Researcher: The site on this staphylococcal head-tail connector protein mixes greasy helical surface with arginines and small polar groups. How can a minibinder cover the first while finding partners for the rest?

The target sequence: MLTLELEDVKDRLRIDHDFDDDEIEGLIIASEQQVQGAVSGYGKADAFYEENMLYRLAVINQVGHHYENRSSSSQFAKHDVPHSSLALIQSLRGAYAVWKLDASNTE

The starting binder: SPAELTEEEVKELAREFLEKHGFELDESDYDAGVDFLYENGWEDWSDDEVLAHMLVYLIQRLEEAGKEDEISEDMLDELFEIIQRA

Predicted structure:
Amino acid sequence: MLTLELEDVKDRLRIDHDFDDDEIEGLIIASEQQVQGAVSGYGKADAFYEENMLYRLAVINQVGHHYENRSSSSQFAKHDVPHSSLALIQSLRGAYAVWKLDASNTE
Amino acid sequence: SPAELTEEEVKELAREFLEKHGFELDESDYDAGVDFLYENGWEDWSDDEVLAHMLVYLIQRLEEAGKEDEISEDMLDELFEIIQRA
Repeated sequence: MLTLELEDVKDRLRIDHDFDDDEIEGLIIASEQQVQGAVSGYGKADAFYEENMLYRLAVINQVGHHYENRSSSSQFAKHDVPHSSLALIQSLRGAYAVWKLDASNTE
Repeated sequence: SPAELTEEEVKELAREFLEKHGFELDESDYDAGVDFLYENGWEDWSDDEVLAHMLVYLIQRLEEAGKEDEISEDMLDELFEIIQRA
């Protein structure tokens, strides 16, 4: 599920130009897929990610990491997860486990 | 490198951050955050990593308490800067 807007991502990353917009949009897509894949599996828990502020920070942190390294990165750097994203992912995995149980029991 | 922050220093930094943004948590919440840190890798983390993990833990508790609407964009910007340093 794609939940982030380009301008919101740029604002938090303090990017004040439009030159890299196409690249940043691609990084957003890849980063949402990577974070959701690490937490629940992509496309499995869209309601959990809607309006989830820690999820949004995790995605934006990953976009920022790849964007900062875009000129000096190899293809392998695009799959790197910065350590701080792992902290956010760990917290999201715990919250997802609880959310999943509640959703199953309530539905 | 290993963190040099003490248990009391990380609680003080977290309290300063949360109180700056209008949140007054019980001391037991900060103690639970320290317990989480020890259980999950404190001895292997830098000072910035310890602080980032502590704040993420406490923010998650605010979300679980239904207080996410009280978290400002300024608070998220400051949290994000701390996360990026880690």

Modeller: Mainly through its third and fourth helices. Every structure here, and every gain, loss or lack of effect, is a computational estimate rather than a measurement. Mutations are always in the binder, and each round is compared with the running best.

Researcher: What about S28->A, in helix 2? The serine has no lasting contact with the target.

Modeller: It is predicted to be harmless. Alanine makes no lasting contact either, and the starting design stays.

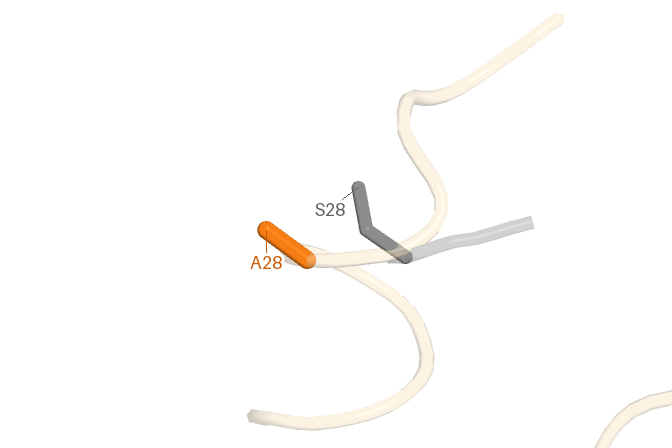
S28->A, with no target residue near enough to draw; close-ups show old side chains gray, new ones orange and target residues blue. These views use one predicted model apiece and draw its polar contacts as dashes; the description keeps to bonds found in a majority of the models.

Researcher: And E68->R, where a loop glutamate rests against target M53?

Modeller: Predicted affinity is about level, so it is not kept. Arginine retains M53 and gains a salt bridge and backbone hydrogen bond with target E51, but binder I59 loses target L54, perhaps cancelling the gain.

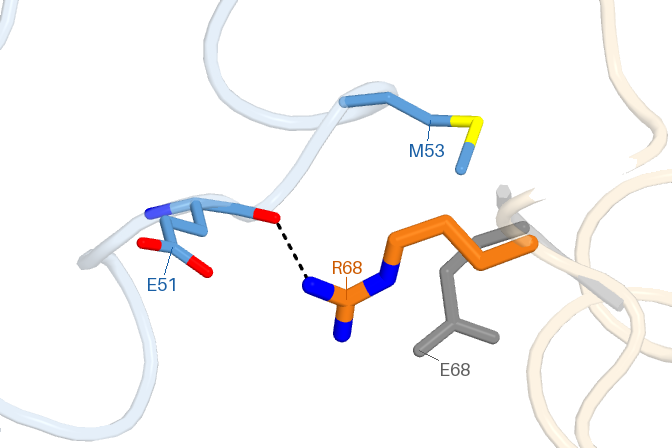
E68->R with target E51 and M53.

Researcher: E63, in helix 3, also touches target M53. What does E63->Q do?

Modeller: The modelled interface improves, making this the running best. Glutamine reaches target L54 as well as M53, and a neutral amide probably sits more easily than a charge beside these hydrophobic residues.

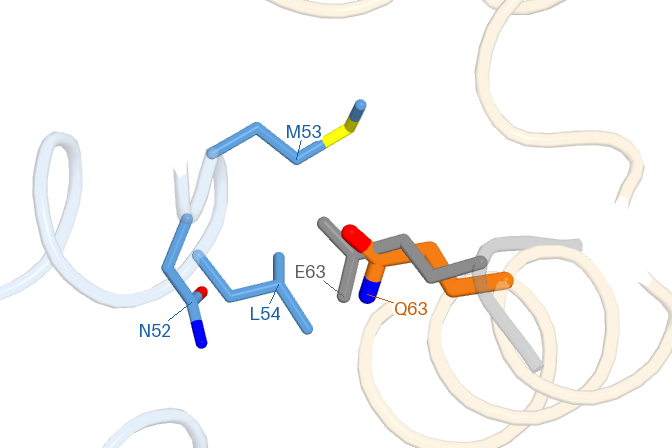
E63->Q with target N52, M53 and L54.

Researcher: Now E73->Q, in helix 4, where the glutamate forms a salt bridge with target R12?

Modeller: Predicted affinity falls sharply. Glutamine only grazes R12, and binder E49 loses its hydrogen bond to target H83. The same swap here removes a charge that apparently has a job.

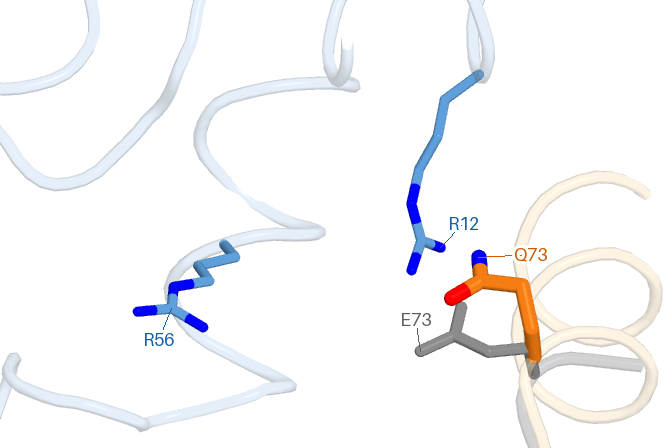
E73->Q with target R12 and R56.

Researcher: How about V56->T? This helix 3 valine lies against target A87 and L88.

Modeller: It is predicted to destabilize the complex. Threonine keeps L88 and hydrogen-bonds to target S91, but gives up A87. In this setting, the new bond may not repay the lost nonpolar contact.

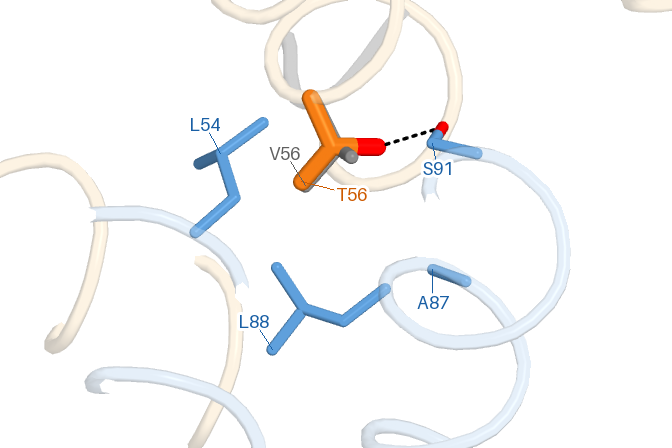
V56->T with target A87, L88 and S91.

Researcher: Take E49->H + H53->L + I83->L. E49 hydrogen-bonds to target H83, H53 touches target A87, and I83 meets target S84 and L88.

Modeller: The modelled interface deteriorates. Both leucines preserve the old contacts, while H49 touches H83 without the hydrogen bond. That loss may contribute, though no mutation is isolated.

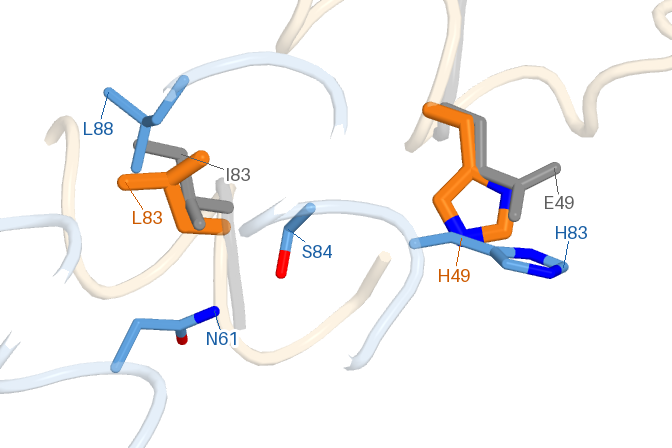
I83->L and E49->H with target H83, S84 and L88.

Researcher: What of H53->I + V56->F + I59->Y + F80->I? The first three cover target A87, L88 and L54, while F80, in helix 4, nestles among target R12, L13, L57, I60 and N61.

Modeller: The set is predicted to be very harmful. No reliable binding arrangement emerges, so crowding along helix 3 and a gap at position 80 are only guesses.

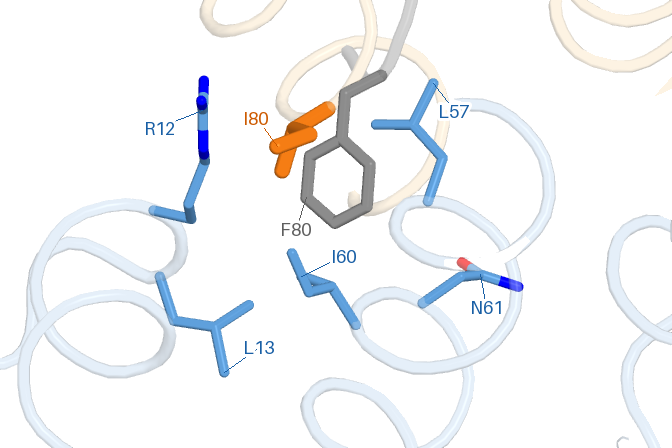
F80->I with target R12, L13, L57, I60 and N61.

Researcher: And I59->V + Q60->R + F80->V + A86->P? I59 and Q60 touch target L54, Q60 hydrogen-bonds to target S91, F80 occupies its pocket, and A86, at the binder's tip, touches target S84.

Modeller: Predicted affinity falls steeply, and the binder's placement is uncertain. The smaller valines may leave hydrophobic surface uncovered, but blame cannot be divided.

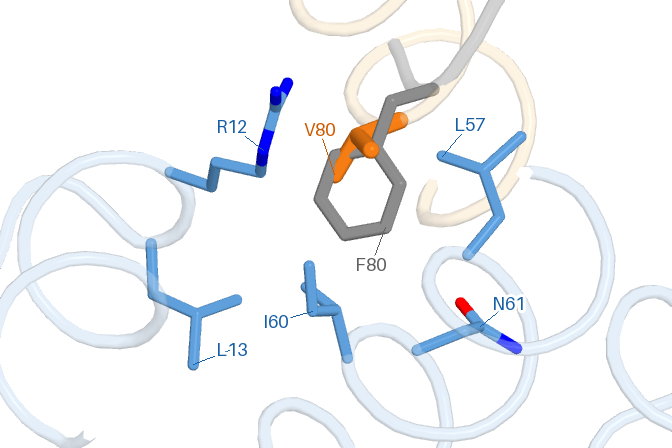
F80->V with target R12, L13, L57, I60 and N61.

Researcher: Consider E68->M + L76->K + F80->L. E68 now only brushes target M53, L76 in helix 4 leans on it, and F80 is in its pocket.

Modeller: They are predicted to destabilize the complex severely, leaving no trustworthy contacts to read. Lysine could be a burden, bringing charge to a greasy patch.

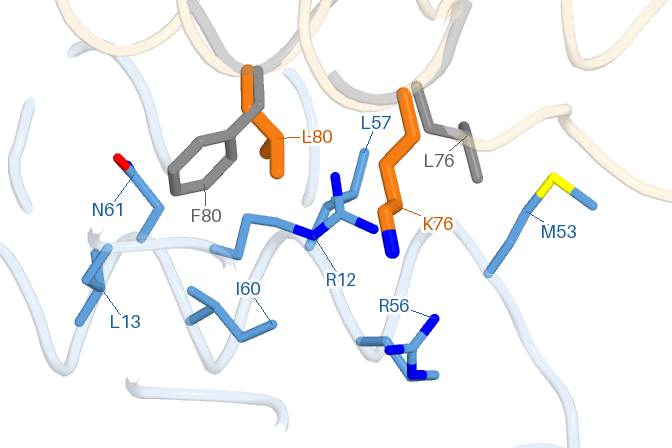
F80->L and L76->K, laid onto the earlier pose, with target R12, M53, L57 and I60.

Researcher: How does V56->I + I59->T + F80->V fare? The originals meet target A87 and L88, target L54, and the pocket, respectively.

Modeller: The modelled interface deteriorates greatly, without a convincing arrangement. Losing the ring at position 80 is a recurring suspect, though it never happens alone.

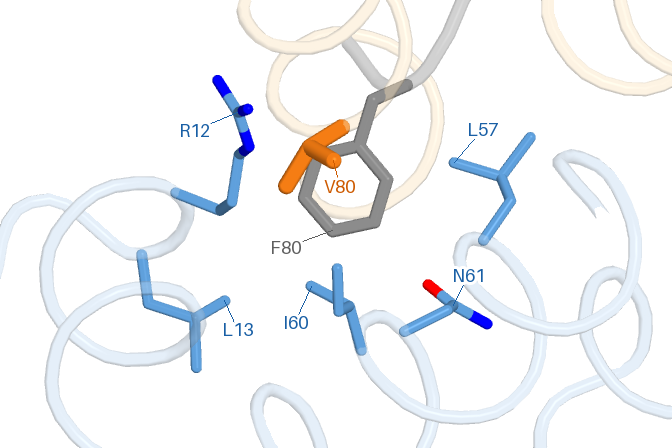
F80->V with target R12, L13, L57, I60 and N61.

Researcher: What about Q60->D + L76->S + D77->S + A86->P? Q60 contacts target L54 and S91, L76 target M53, and A86 target S84, while D77 forms a salt bridge with target R12.

Modeller: Predicted affinity drops a long way, and the docking is unreliable even with F80 intact. Shedding both hydrophobic cover and a charge pair is a plausible cause.

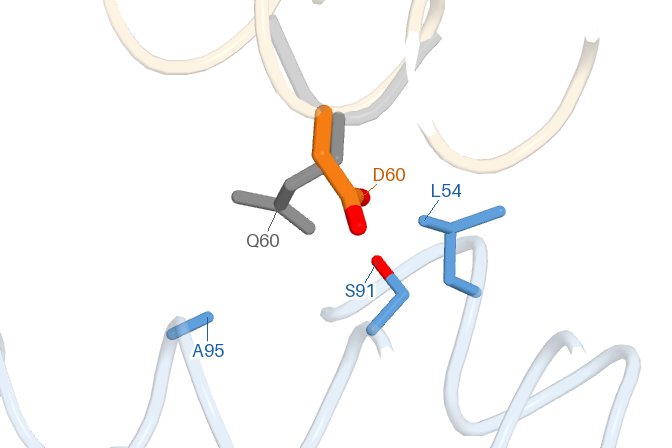
Q60->D, laid onto the earlier pose, with target L54, S91 and A95.

Researcher: And H53->A alone, at the histidine touching target A87?

Modeller: It is predicted to be harmless, but is not carried forward. Alanine scarcely reaches A87, while binder W45 settles against target H83 and A87, and binder F36 against target Q90. These neighbours seem to compensate.

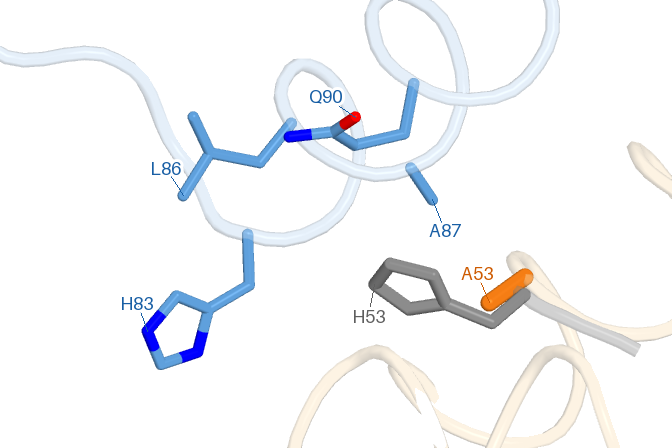
H53->A with target H83, L86, A87 and Q90.

Researcher: Then F36->L + E49->M + V56->L + F80->L? F36, in helix 2, skims target Q90, E49 hydrogen-bonds to target H83, V56 meets target A87 and L88, and F80 fills its pocket.

Modeller: Together they are predicted to be harmful. L56 keeps its partners, but L36 has no steady one and M49 loses the hydrogen bond. L80 retains only target R12 and N61, suggesting that leucine underfills the pocket's hydrophobic part.

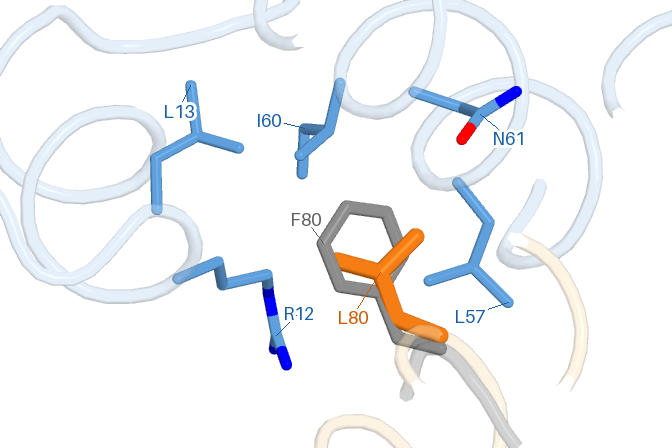
F80->L with target R12, L13, L57, I60 and N61.

Researcher: What does E73->S do at the salt bridge with target R12?

Modeller: Predicted affinity falls, though less than with glutamine. Serine hardly contacts R12. Both neutral replacements point to the value of the charge, but the contacts don't explain the difference between them.

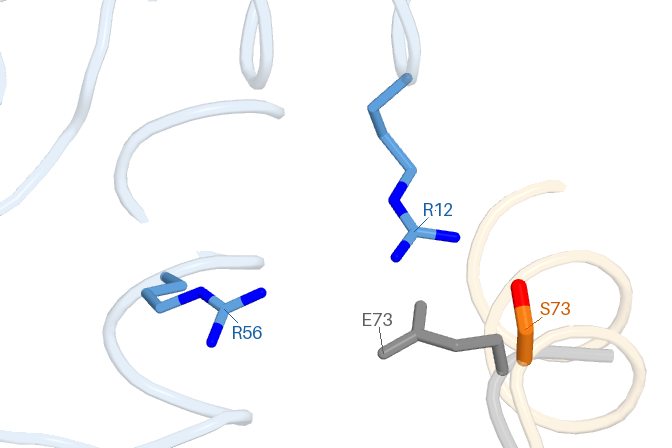
E73->S with target R12 and R56.

Researcher: How about E49->R + E68->R + L79->D + E81->A? E49 hydrogen-bonds to target H83 and E68 brushes target M53. In helix 4, L79 covers target L57 and E81 pairs with target R14.

Modeller: The modelled interface deteriorates drastically, with no dependable placement. E68->R was neutral earlier, so suspicion falls on the others, especially an aspartate facing a leucine.

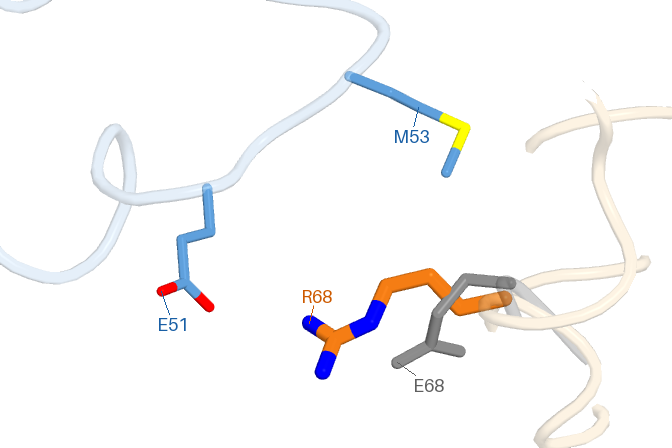
E68->R, laid onto the earlier pose, with target E51 and M53.

Researcher: And N40->S + L79->Y + Q84->H? N40, in helix 2, grazes target Q90, L79 covers target L57, and Q84, in helix 4, lightly touches target L13 and N61.

Modeller: These are predicted to destabilize the complex strongly. S40 and Y79 keep the same partners, and H84 hydrogen-bonds to the target's N61 and E68, but binder I83 loses target L88. The new rings may disturb helix 4's seating despite the added bonds.

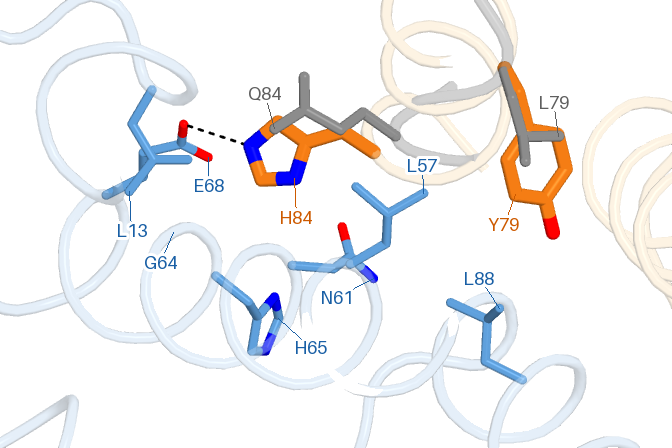
Q84->H and L79->Y with target L57, N61, E68 and L88.

Researcher: What of K20->R + Q60->T + L76->V + F80->W? K20, in helix 1, has no steady target contact. Q60 meets target L54 and S91, L76 target M53, and F80 its pocket.

Modeller: Predicted affinity rises, and this becomes the running best. W80 stays in the pocket and hydrogen-bonds to the backbone of target R12. V76 spans target M53 and L57, T60 touches target S91 and A95, and R20 remains uninvolved. Binder Q63 trades target M53 for a hydrogen bond to target N52. Tryptophan's large ring and NH plausibly suit this partly polar pocket, but the credit belongs to the set.

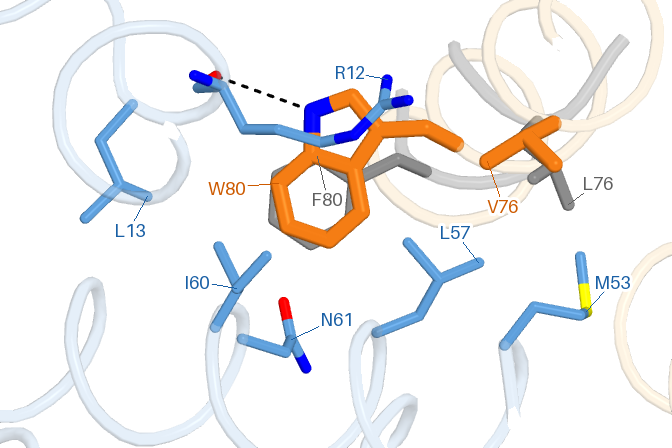
F80->W and L76->V with target R12, M53, L57, I60 and N61.

Researcher: And A14->G + H53->Y + V56->T? A14, in helix 1, has no steady target contact, H53 touches target A87, and V56 now lies against target L54 and L88.

Modeller: The combination is predicted to be helpful and is kept. Y53 spreads across target L86, A87 and Q90. T56 keeps target L88 and hydrogen-bonds to target S91 and the A87 backbone, and binder N40 hydrogen-bonds to target Q90. G14 makes no steady contact. V56->T was unfavorable alone, so either its new surroundings suit it or the other mutations outweigh its cost.

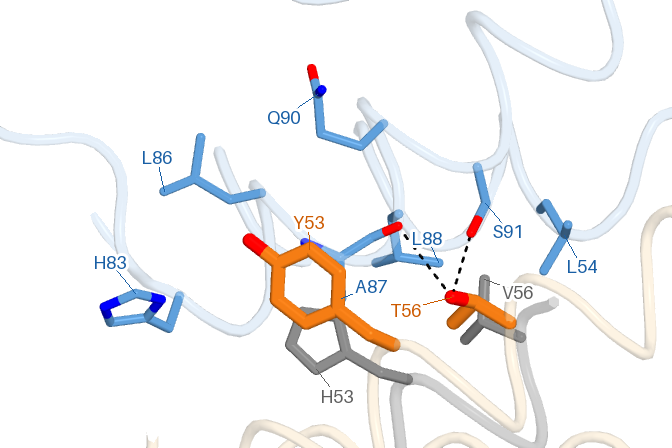
H53->Y and V56->T with target L86, A87, L88, Q90 and S91.

Researcher: Which design comes out best overall?

Modeller: That one, combining E63->Q with both retained sets. Its predicted affinity is far above the start's, and its modelled interface is confident.

Its sequence: SPAELTEEEVKELGREFLERHGFELDESDYDAGVDFLYENGWEDWSDDEVLAYMLTYLITRLQEAGKEDEISEDMVDELWEIIQRA

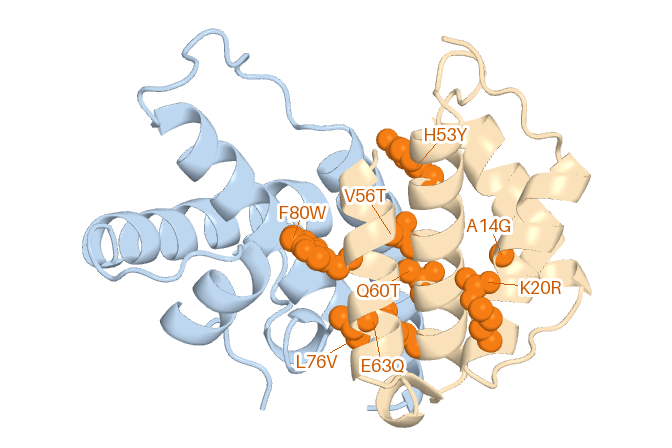
The final complex, target pale blue and binder pale orange, with side chains that differ from the start as orange spheres.

Researcher: So what does this target want from a binder?

Modeller: On helix 4, the predictions favor a large aromatic at position 80, in the pocket lined by target R12, L13, L57, I60 and N61. Beside it, aliphatic residues at 76, 79 and 83 cover target M53, L57 and L88. Acids at 77 and 81 pair with target R12 and R14, and glutamate is preferred at 73, although its salt bridge is not evident in the final model.

On helix 3, they favor neutral glutamine at 63 and retain isoleucine at 59, against target M53 and L54. Tyrosine at 53 and threonines at 56 and 60 suit the target's stretch from L86 to A95, with support only in combination.

The predictions argue against neutralizing E73 and, less certainly because those mutations come in groups, against shrinking position 80 or putting charges at 76 and 79. Extra hydrogen bonds that cost hydrophobic contact are no dependable gain.